The target was the DUF551 domain-containing protein from Acidobacteriota bacterium.

Target sequence (possibly one domain of the protein): MDWTSIEDGLPNDGEESVVVGMKSDGSIVQLIGYRENGNWVMEDEAAAAGGVRVLRWTPLSVTRRAG

Starting nanobody (VHH), numbered sequentially along the chain: QVQLVESGGGLVQPGGSLRLSCAASGSISDISVVGWYRQAPGKQRELVAHIFGDGFTSYADSVKGRFTISRDNAKNTVYLQMNSLKPEDTAVYYCNERKLERTSSGNYESGTSASWGQGTQVTVSS

This is the structural model for those sequences.
């Protein structure tokens, strides 16, 4: 996959992405999410419970269709 | 499981540099991450930097622009180059590997088991 660091750019609002992030306990997660009003919103709320600090992302459309 | 040993700490003046080493006993996979963490006296351990098996890196805000995490695959070693050191960087530095595993929901999460070594002391004082 071609990842983009959040330091290098962010997806357009509403564009679903695969994200890699870190939870407060130090664990690393890979989830599906999108940007809305300056925030990340994760589709699986239980997996994102307690907050996720997003590190990198790739568009979900690229991941699923570009194969 | 990969075993990790930290080295390279020392005493340095403010503005100085150190390079820490995290020697691994085996290869790190694309779905794992090696992180440098630090713990100052009386504080909780905090993330400093990550490097993933595919080379992606990330940094805590407090060290961005001053620290660089890198990897030498031939030596199975992860480095933390620390420049422009400040007294608030004083801590014991630890490296640790976490592997991402697929969950029953189809997401990926790191394992909860992480072993911590003894660390390497970095002291920045005038």
């Amino acid at each position: 996959m071609d990842w983009t660091s959040i330091e290098d750019g962010l997806p357009n609002d509403g564009e679903e992405s695969v994200v890699v992030g870190m939870k407060s306990d130090g664990s690393i997660v890979q989830l599906i999410g999108y940007r809305e009003n300056g925030n990340w919103v994760m589709e699986d709320e239980a997996a994102a419970a307690g907050g996720v600090r997003v590190l990198r992302w790739t568009p979900l459309s690229v991941t699923r269709r570009a194969g | 499981q990969v075993q990790l040993v930290e080295s390279g700490g020392g005493l340095v003046q403010p503005g100085g540099s150190l390079r820490l080493s995290c020697a691994a006993s085996g290869s790190i996979s694309d779905i794992s991450v090696v992180g440098w963490y630090r713990q100052a006296p009386g504080k909780q351990r905090e993330l400093v930097a990550h490097i993933f098996g595919d080379g992606f890196t990330s940094y805590a805000d407090s060290v961005k622009g001053r620290f660089t995490i890198s990897r030498d695959n031939a030596k199975n070693t992860v480095y933390l180059q620390m420049n422009s050191l400040k007294p608030e960087d004083t801590a014991v530095y630890y490296c640790n590997e976490r592997k991402l595993e697929r969950t029953s929901s189809g997401n990926y999460e790191s394992g909860t088991s992480a072993s911590w070594g003894q660390g390497t002391q970095v002291t920045v004082s005038s």

All structures and binding effects described here were predicted by a model, and none was measured in an experiment.

## Variant 1: F56V+Y108E

F56V+Y108E was expected to hurt binding relative to the starting nanobody, which remained the working design. The mutations put a small branched side chain in CDR2 and a negative charge in CDR3, each in place of an aromatic ring. Losing those broad packing surfaces may have been costly, but neither design could be placed reliably on the target, so no contact explained the result.

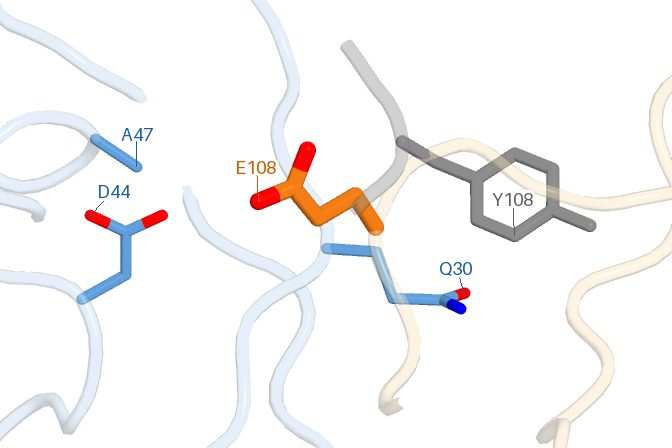
Y108E near target Q30, D44 and A47, with the old side chain in gray, the new one in orange and target residues in blue. The close-ups each come from a single predicted structure, whose polar contacts are dashed; the text goes by what most predictions agree on, which may be fewer bonds.

## Variant 2: F56W+N107R

With F56W+N107R, the nanobody was less likely to bind, by the model. The ring at CDR2 position 56 grew larger, while a short neutral amide in CDR3 became a long, positively charged side chain. The binding arrangement was uncertain before and after, and the loss could not be assigned to either mutation. Both were dropped.

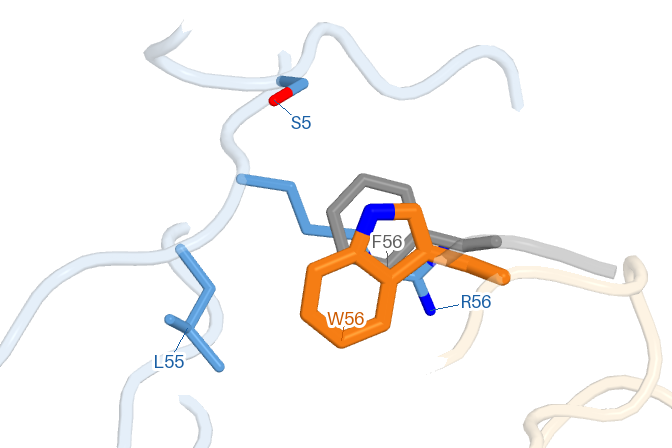
F56W beside target S5, L55 and R56.

## Variant 3: V33L+Y108S

V33L+Y108S was expected to hurt and was not kept. Leucine lengthened a hydrophobic side chain in CDR1, and serine replaced the CDR3 tyrosine ring with a small polar group. As in variant 1, removing binder Y108 coincided with a loss, but the accompanying mutation and the lack of a dependable complex left the cause open.

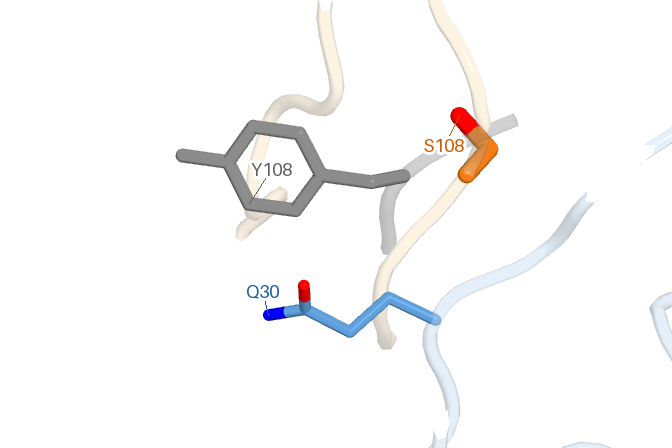
Y108S shown with target Q30.

## Variant 4: Y59F

Y59F left the nanobody about as likely to bind, by the model, and the working design stayed the same. The mutation removed a hydroxyl in CDR2 while preserving the ring. The tyrosine's contacts were unknown, and the phenylalanine made no consistent contact with the target, which fit a position with little part in the interface.

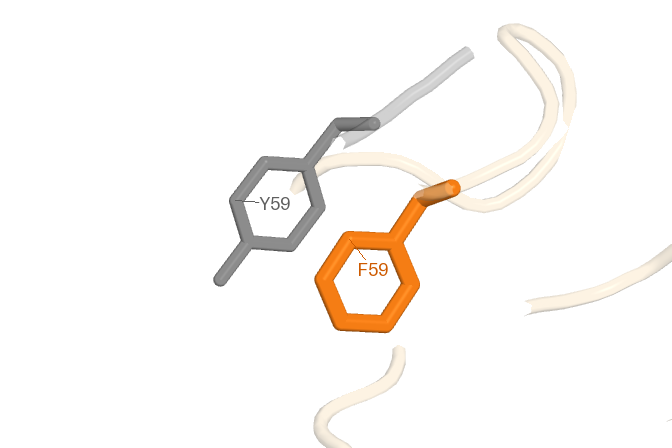
Y59F, with no target residue near enough to be drawn.

## Variant 5: H50F

H50F was expected to make little difference and was not carried forward. It exchanged a polar ring in CDR2 for a somewhat larger hydrophobic one that could not form side-chain hydrogen bonds. The model settled on no clear binding arrangement for either design, so the result said little about this position's needs.

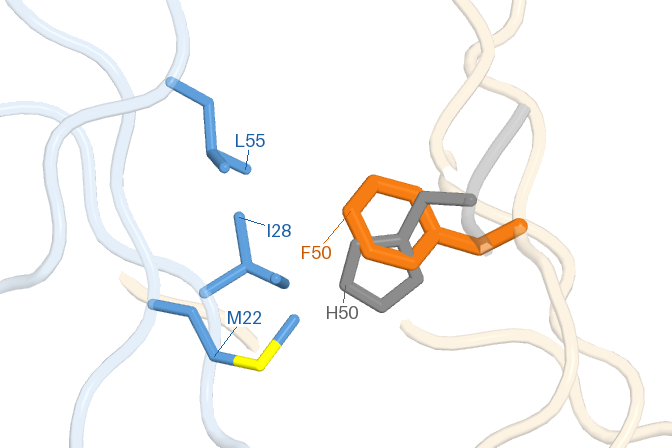
H50F among target M22, I28 and L55.

## Variant 6: G106N

G106N was expected to help, and it entered the working design. With glycine at this CDR3 position the nanobody had no reliable placement, whereas the asparagine rested against I32 on a target strand. The new side chain offered packing surface that glycine lacked. It may also have restricted a flexible loop, making it easier for CDR3 to lie along the strand.

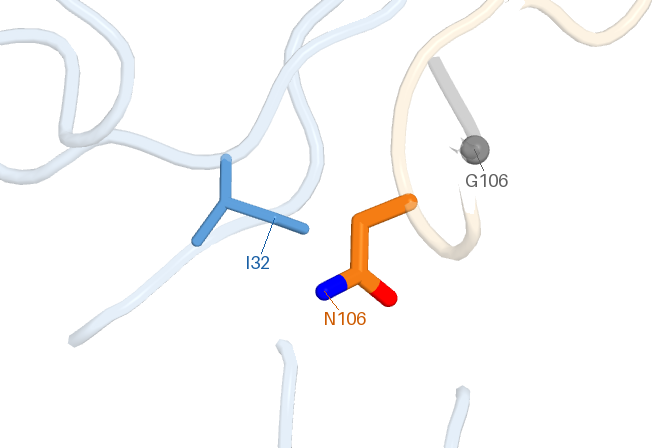
G106N next to target I32.

## Variant 7: S110R

S110R made the nanobody far less likely to bind, by the model, and was discarded. In the working design, CDR3 S110 lay against target I28, hydrogen bonding to that residue's backbone through both its own backbone and its hydroxyl. With arginine, the complex was no longer well defined. Serine probably suited the close approach of the two chains, where a long charged side chain would be hard to accommodate.

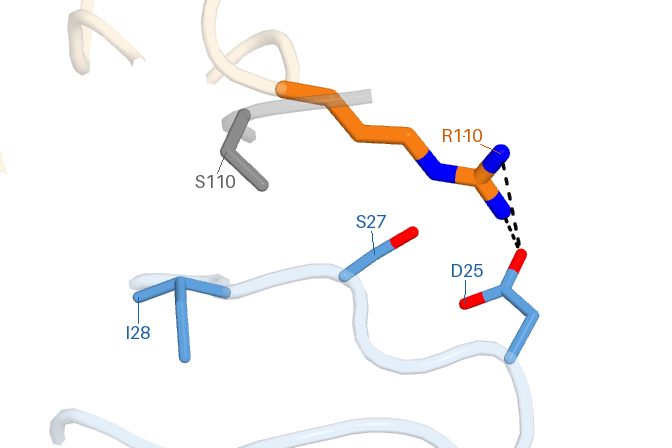
S110R near target D25, S27 and I28.

## Variant 8: N106G+E109Y

N106G+E109Y was expected to hurt, so the working design kept N106 and E109. These CDR3 residues had contacted target I32 and V29, respectively, and the variant lost its clear placement. Restoring glycine undid the helpful mutation from variant 6, which could have been enough to explain the loss. The separate effect of exchanging glutamate for a bulky neutral ring remained unknown.

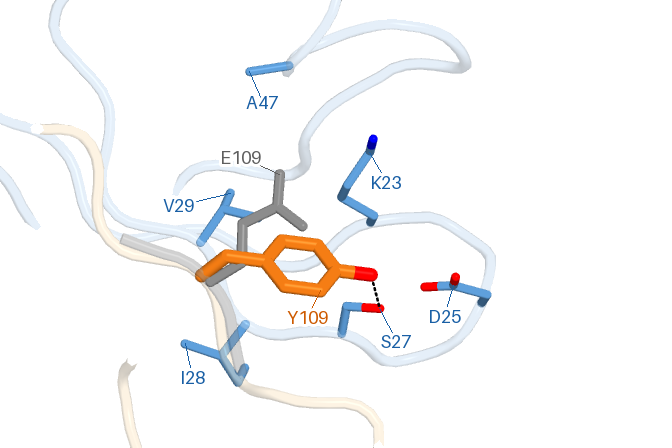
E109Y with target K23, D25, S27, I28, V29 and A47.

## Variant 9: F56L

By the model, F56L left the nanobody much less likely to bind, and the phenylalanine was retained. This CDR2 ring had packed against S5 in a target loop and L55 and R56 in a target strand. Leucine gave no dependable complex. Hydrophobicity alone therefore seemed insufficient, perhaps because a flat ring covered the target's leucine and arginine better than a shorter, branched side chain could.

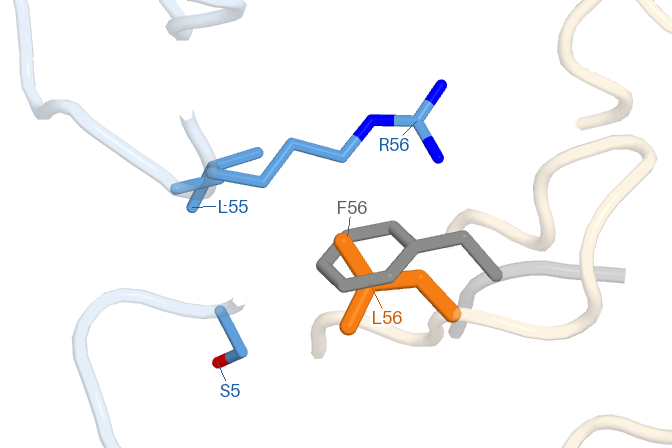
F56L alongside target S5, L55 and R56.

## Variant 10: L100M

L100M was expected neither to help nor to hurt appreciably, and the working design was unchanged. The CDR3 leucine had touched target I28, and the longer, more flexible methionine reached V29 as well. Both side chains appeared to suit this hydrophobic stretch of strand, and the extra reach brought no clear benefit.

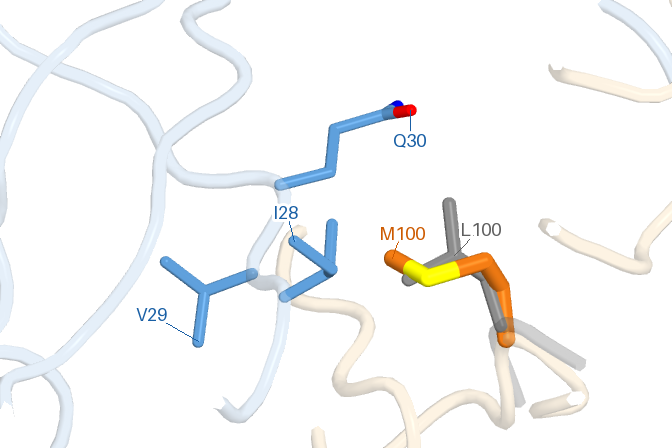
L100M beside target I28, V29 and Q30.

## Variant 11: S58T+L100G

S58T+L100G was expected to hurt badly and was set aside. Binder S58 in CDR2 had rested on target L55, and binder L100 on target I28, but the variant could not be positioned with confidence. Glycine removed a hydrophobic side chain and probably loosened CDR3, a plausible source of the loss. Threonine's added methyl group might also have crowded its surroundings, and the two effects were not separated.

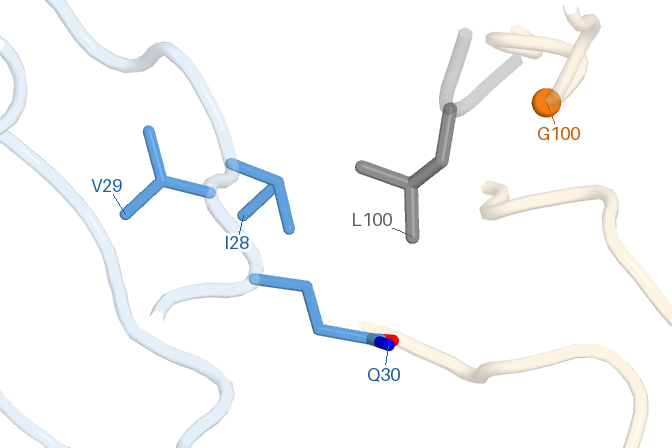
L100G near target I28, V29 and Q30, with the variant laid onto the earlier design's pose.

## Variant 12: S58D

With S58D, the nanobody was more likely to bind, by the model, and the mutation joined G106N in the working design. Aspartate preserved the serine's contact with target L55 and added a salt bridge to target R53. The gain probably came from placing a negative charge near that arginine on a side chain short enough to leave the packing intact.

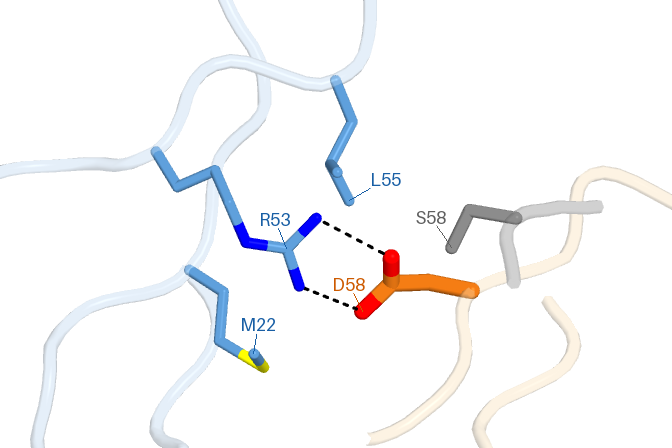
S58D with target M22, R53 and L55.

## Variant 13: H50F+F56Y

H50F+F56Y was expected to hurt greatly, and neither mutation was kept. Binder H50 had only grazed target M22 and I28, while binder F56 lay against target S5, L55 and R56. After these CDR2 changes, the binding arrangement became uncertain. The tyrosine hydroxyl may have fit poorly, or the larger ring at position 50 may have crowded the interface. H50F alone had been neutral, but in a design without a settled placement, so that result did not clear it here.

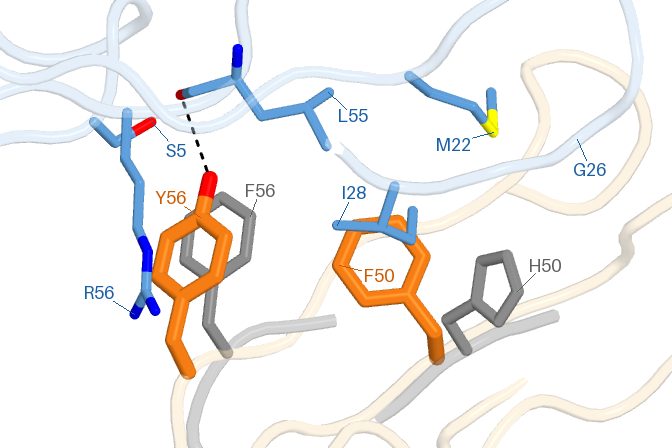
H50F+F56Y among target S5, M22, G26, I28, L55 and R56.

## Variant 14: F52K

The F52K variant was far less likely to bind, by the model, and was dropped. The CDR2 phenylalanine had contacted target V20, I28 and R56, whereas lysine yielded no reliable complex. The mutation probably cost hydrophobic packing while bringing a positive charge toward both nonpolar side chains and an arginine that would repel it.

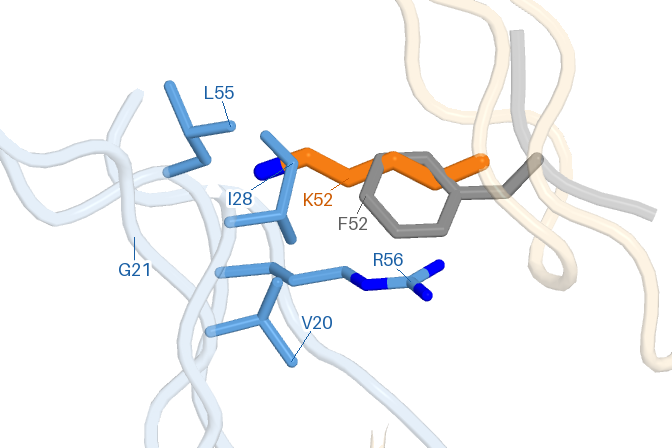
F52K with target V20, G21, I28, L55 and R56, the variant superimposed on the earlier design's pose.

## Variant 15: S110R

S110R, now in the design carrying S58D, was expected to hurt severely, and serine stayed. Binder S110 had packed against target I28 and shared a main-chain hydrogen bond with it. Arginine again left the complex poorly defined, suggesting that the salt bridge gained in CDR2 could not compensate for disturbing this part of CDR3.

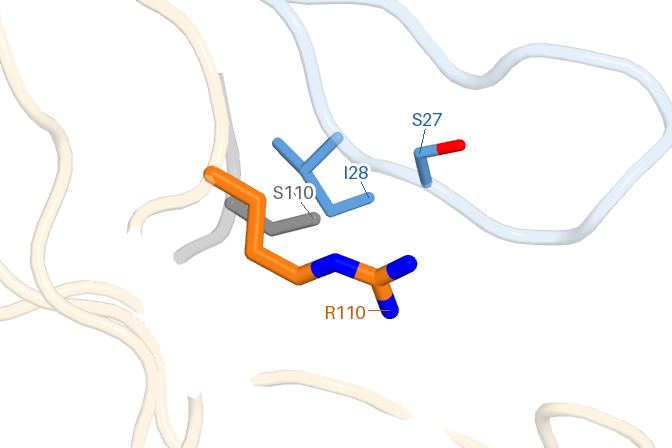
S110R beside target S27 and I28.

## Variant 16: R98V

R98V was expected to help and was added to the working design. The CDR3 arginine had only brushed target G26, and valine made no lasting contact with the target, so direct contacts did not explain the gain. One possibility was that removing a long, positive side chain eased the approach to a surface bearing target K23, R53 and R56. Valine might also have steadied an extended backbone at the base of the loop.

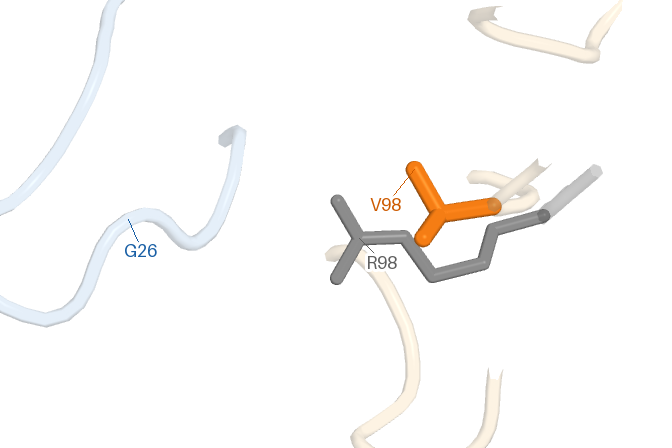
R98V near target G26.

## Variant 17: E109V

E109V made binding much less likely, by the model, and was not adopted. Both glutamate and valine at this CDR3 position lay against target V29, so that contact did not account for the large loss. The negative charge may have mattered because target K23 was nearby, and valine offered nothing to attract a lysine.

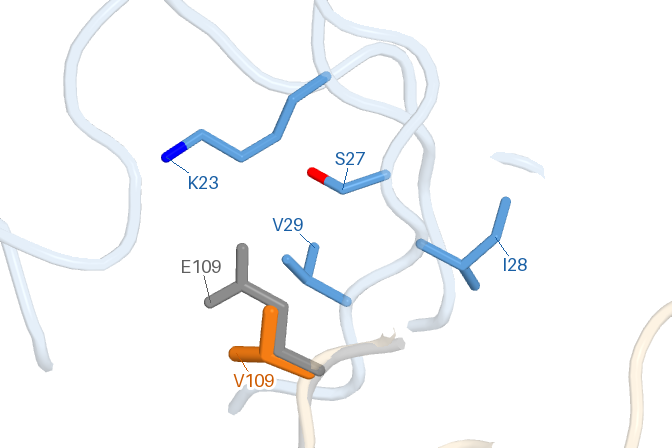
E109V with target K23, S27, I28 and V29.

## Variant 18: D58F+Y108R

D58F+Y108R was expected to hurt, and the working design stood. Phenylalanine at position 58 spread across target M22, R53 and L55 but gave up the aspartate's salt bridge to R53. Binder Y108 had packed against target Q30 and hydrogen bonded with it backbone to backbone. Arginine lost that pairing and only skimmed target Q30, L31, I32 and E43.

The nanobody also shifted on the target. Binder Y37 gained a hydrogen bond to the backbone of target G26, while binder V98 and L100 reached target I28 and V20, respectively. In exchange, binder F52 left target I28, binder F56 left target L55, and binder K64 lost a salt bridge to target E7. The new contacts apparently did not repay those lost, though neither mutation could be blamed alone.

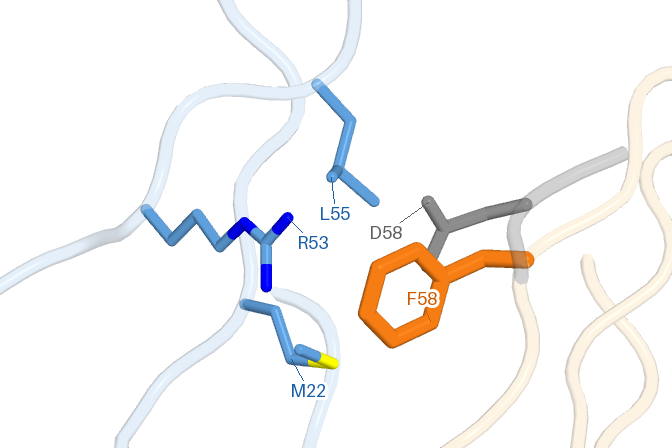
D58F next to target M22, R53 and L55.

## Variant 19: V33I+L100M

V33I+L100M made the nanobody more likely to bind, by the model, and both mutations were kept. Valine in CDR1 had made no consistent target contact, but isoleucine, longer by a carbon, reached target I28. Methionine touched target I28 and V29, as leucine did by this stage, while binder F52 lost contact with target I28 and R56. The earlier neutral result for L100M hinted that the isoleucine mattered, but the background had changed and V33I was never tried alone, so the gain belonged to the pair.

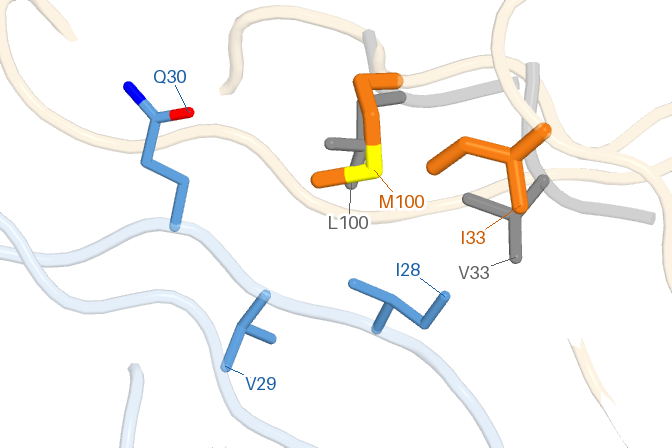
V33I+L100M beside target I28, V29 and Q30.

## The final design

The best design was variant 19, carrying V33I+S58D+R98V+L100M+G106N. By the model, it was far more likely to bind than the starting nanobody, although its interface was predicted with only moderate confidence.

Final sequence: QVQLVESGGGLVQPGGSLRLSCAASGSISDISIVGWYRQAPGKQRELVAHIFGDGFTDYADSVKGRFTISRDNAKNTVYLQMNSLKPEDTAVYYCNEVKMERTSSNNYESGTSASWGQGTQVTVSS

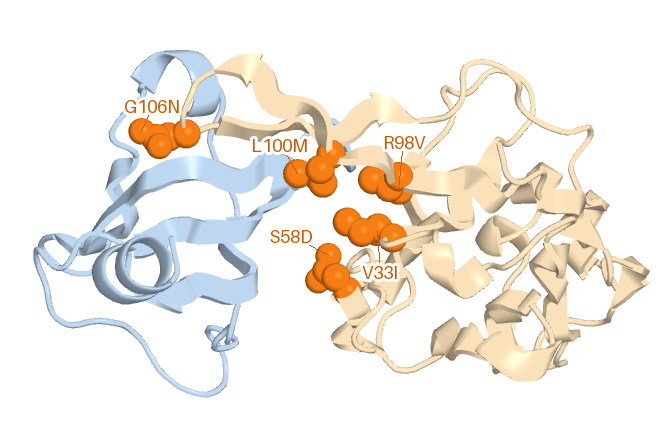
The whole final complex, with the target in pale blue, the binder in pale orange and the side chains that differ from the start as orange spheres.

## What the predictions favored

The predictions favored a CDR3 lying along the target strand from I28 to I32, with the backbones of binder Y108 and S110 paired to target Q30 and I28. This segment did best with a small serine at 110, asparagine over glycine at 106, and an acid at 109, which formed a salt bridge to target K23 in the final complex. Binder N107 contacted target L31 and hydrogen bonded to target D44. Every variant replacing binder Y108 fared worse, though each carried another mutation.

Hydrophobic side chains were favored around target I28, which met binder I33 and M100 along with H50. Nearby, binder F52 covered target V20, and framework L47 touched target M22. In CDR2, the favored arrangement put phenylalanine at 56 against target L55 and R56, with binder D54 and D58 forming salt bridges to target R56 and R53.

The predictions argued against long positive side chains at binder positions 52 and 110, valine in place of the acid at 109, and every tested replacement of F56. At 98, they preferred a compact valine to arginine. On weaker evidence from paired mutations, they also discouraged losing the acid at 58 or the side chain at 100.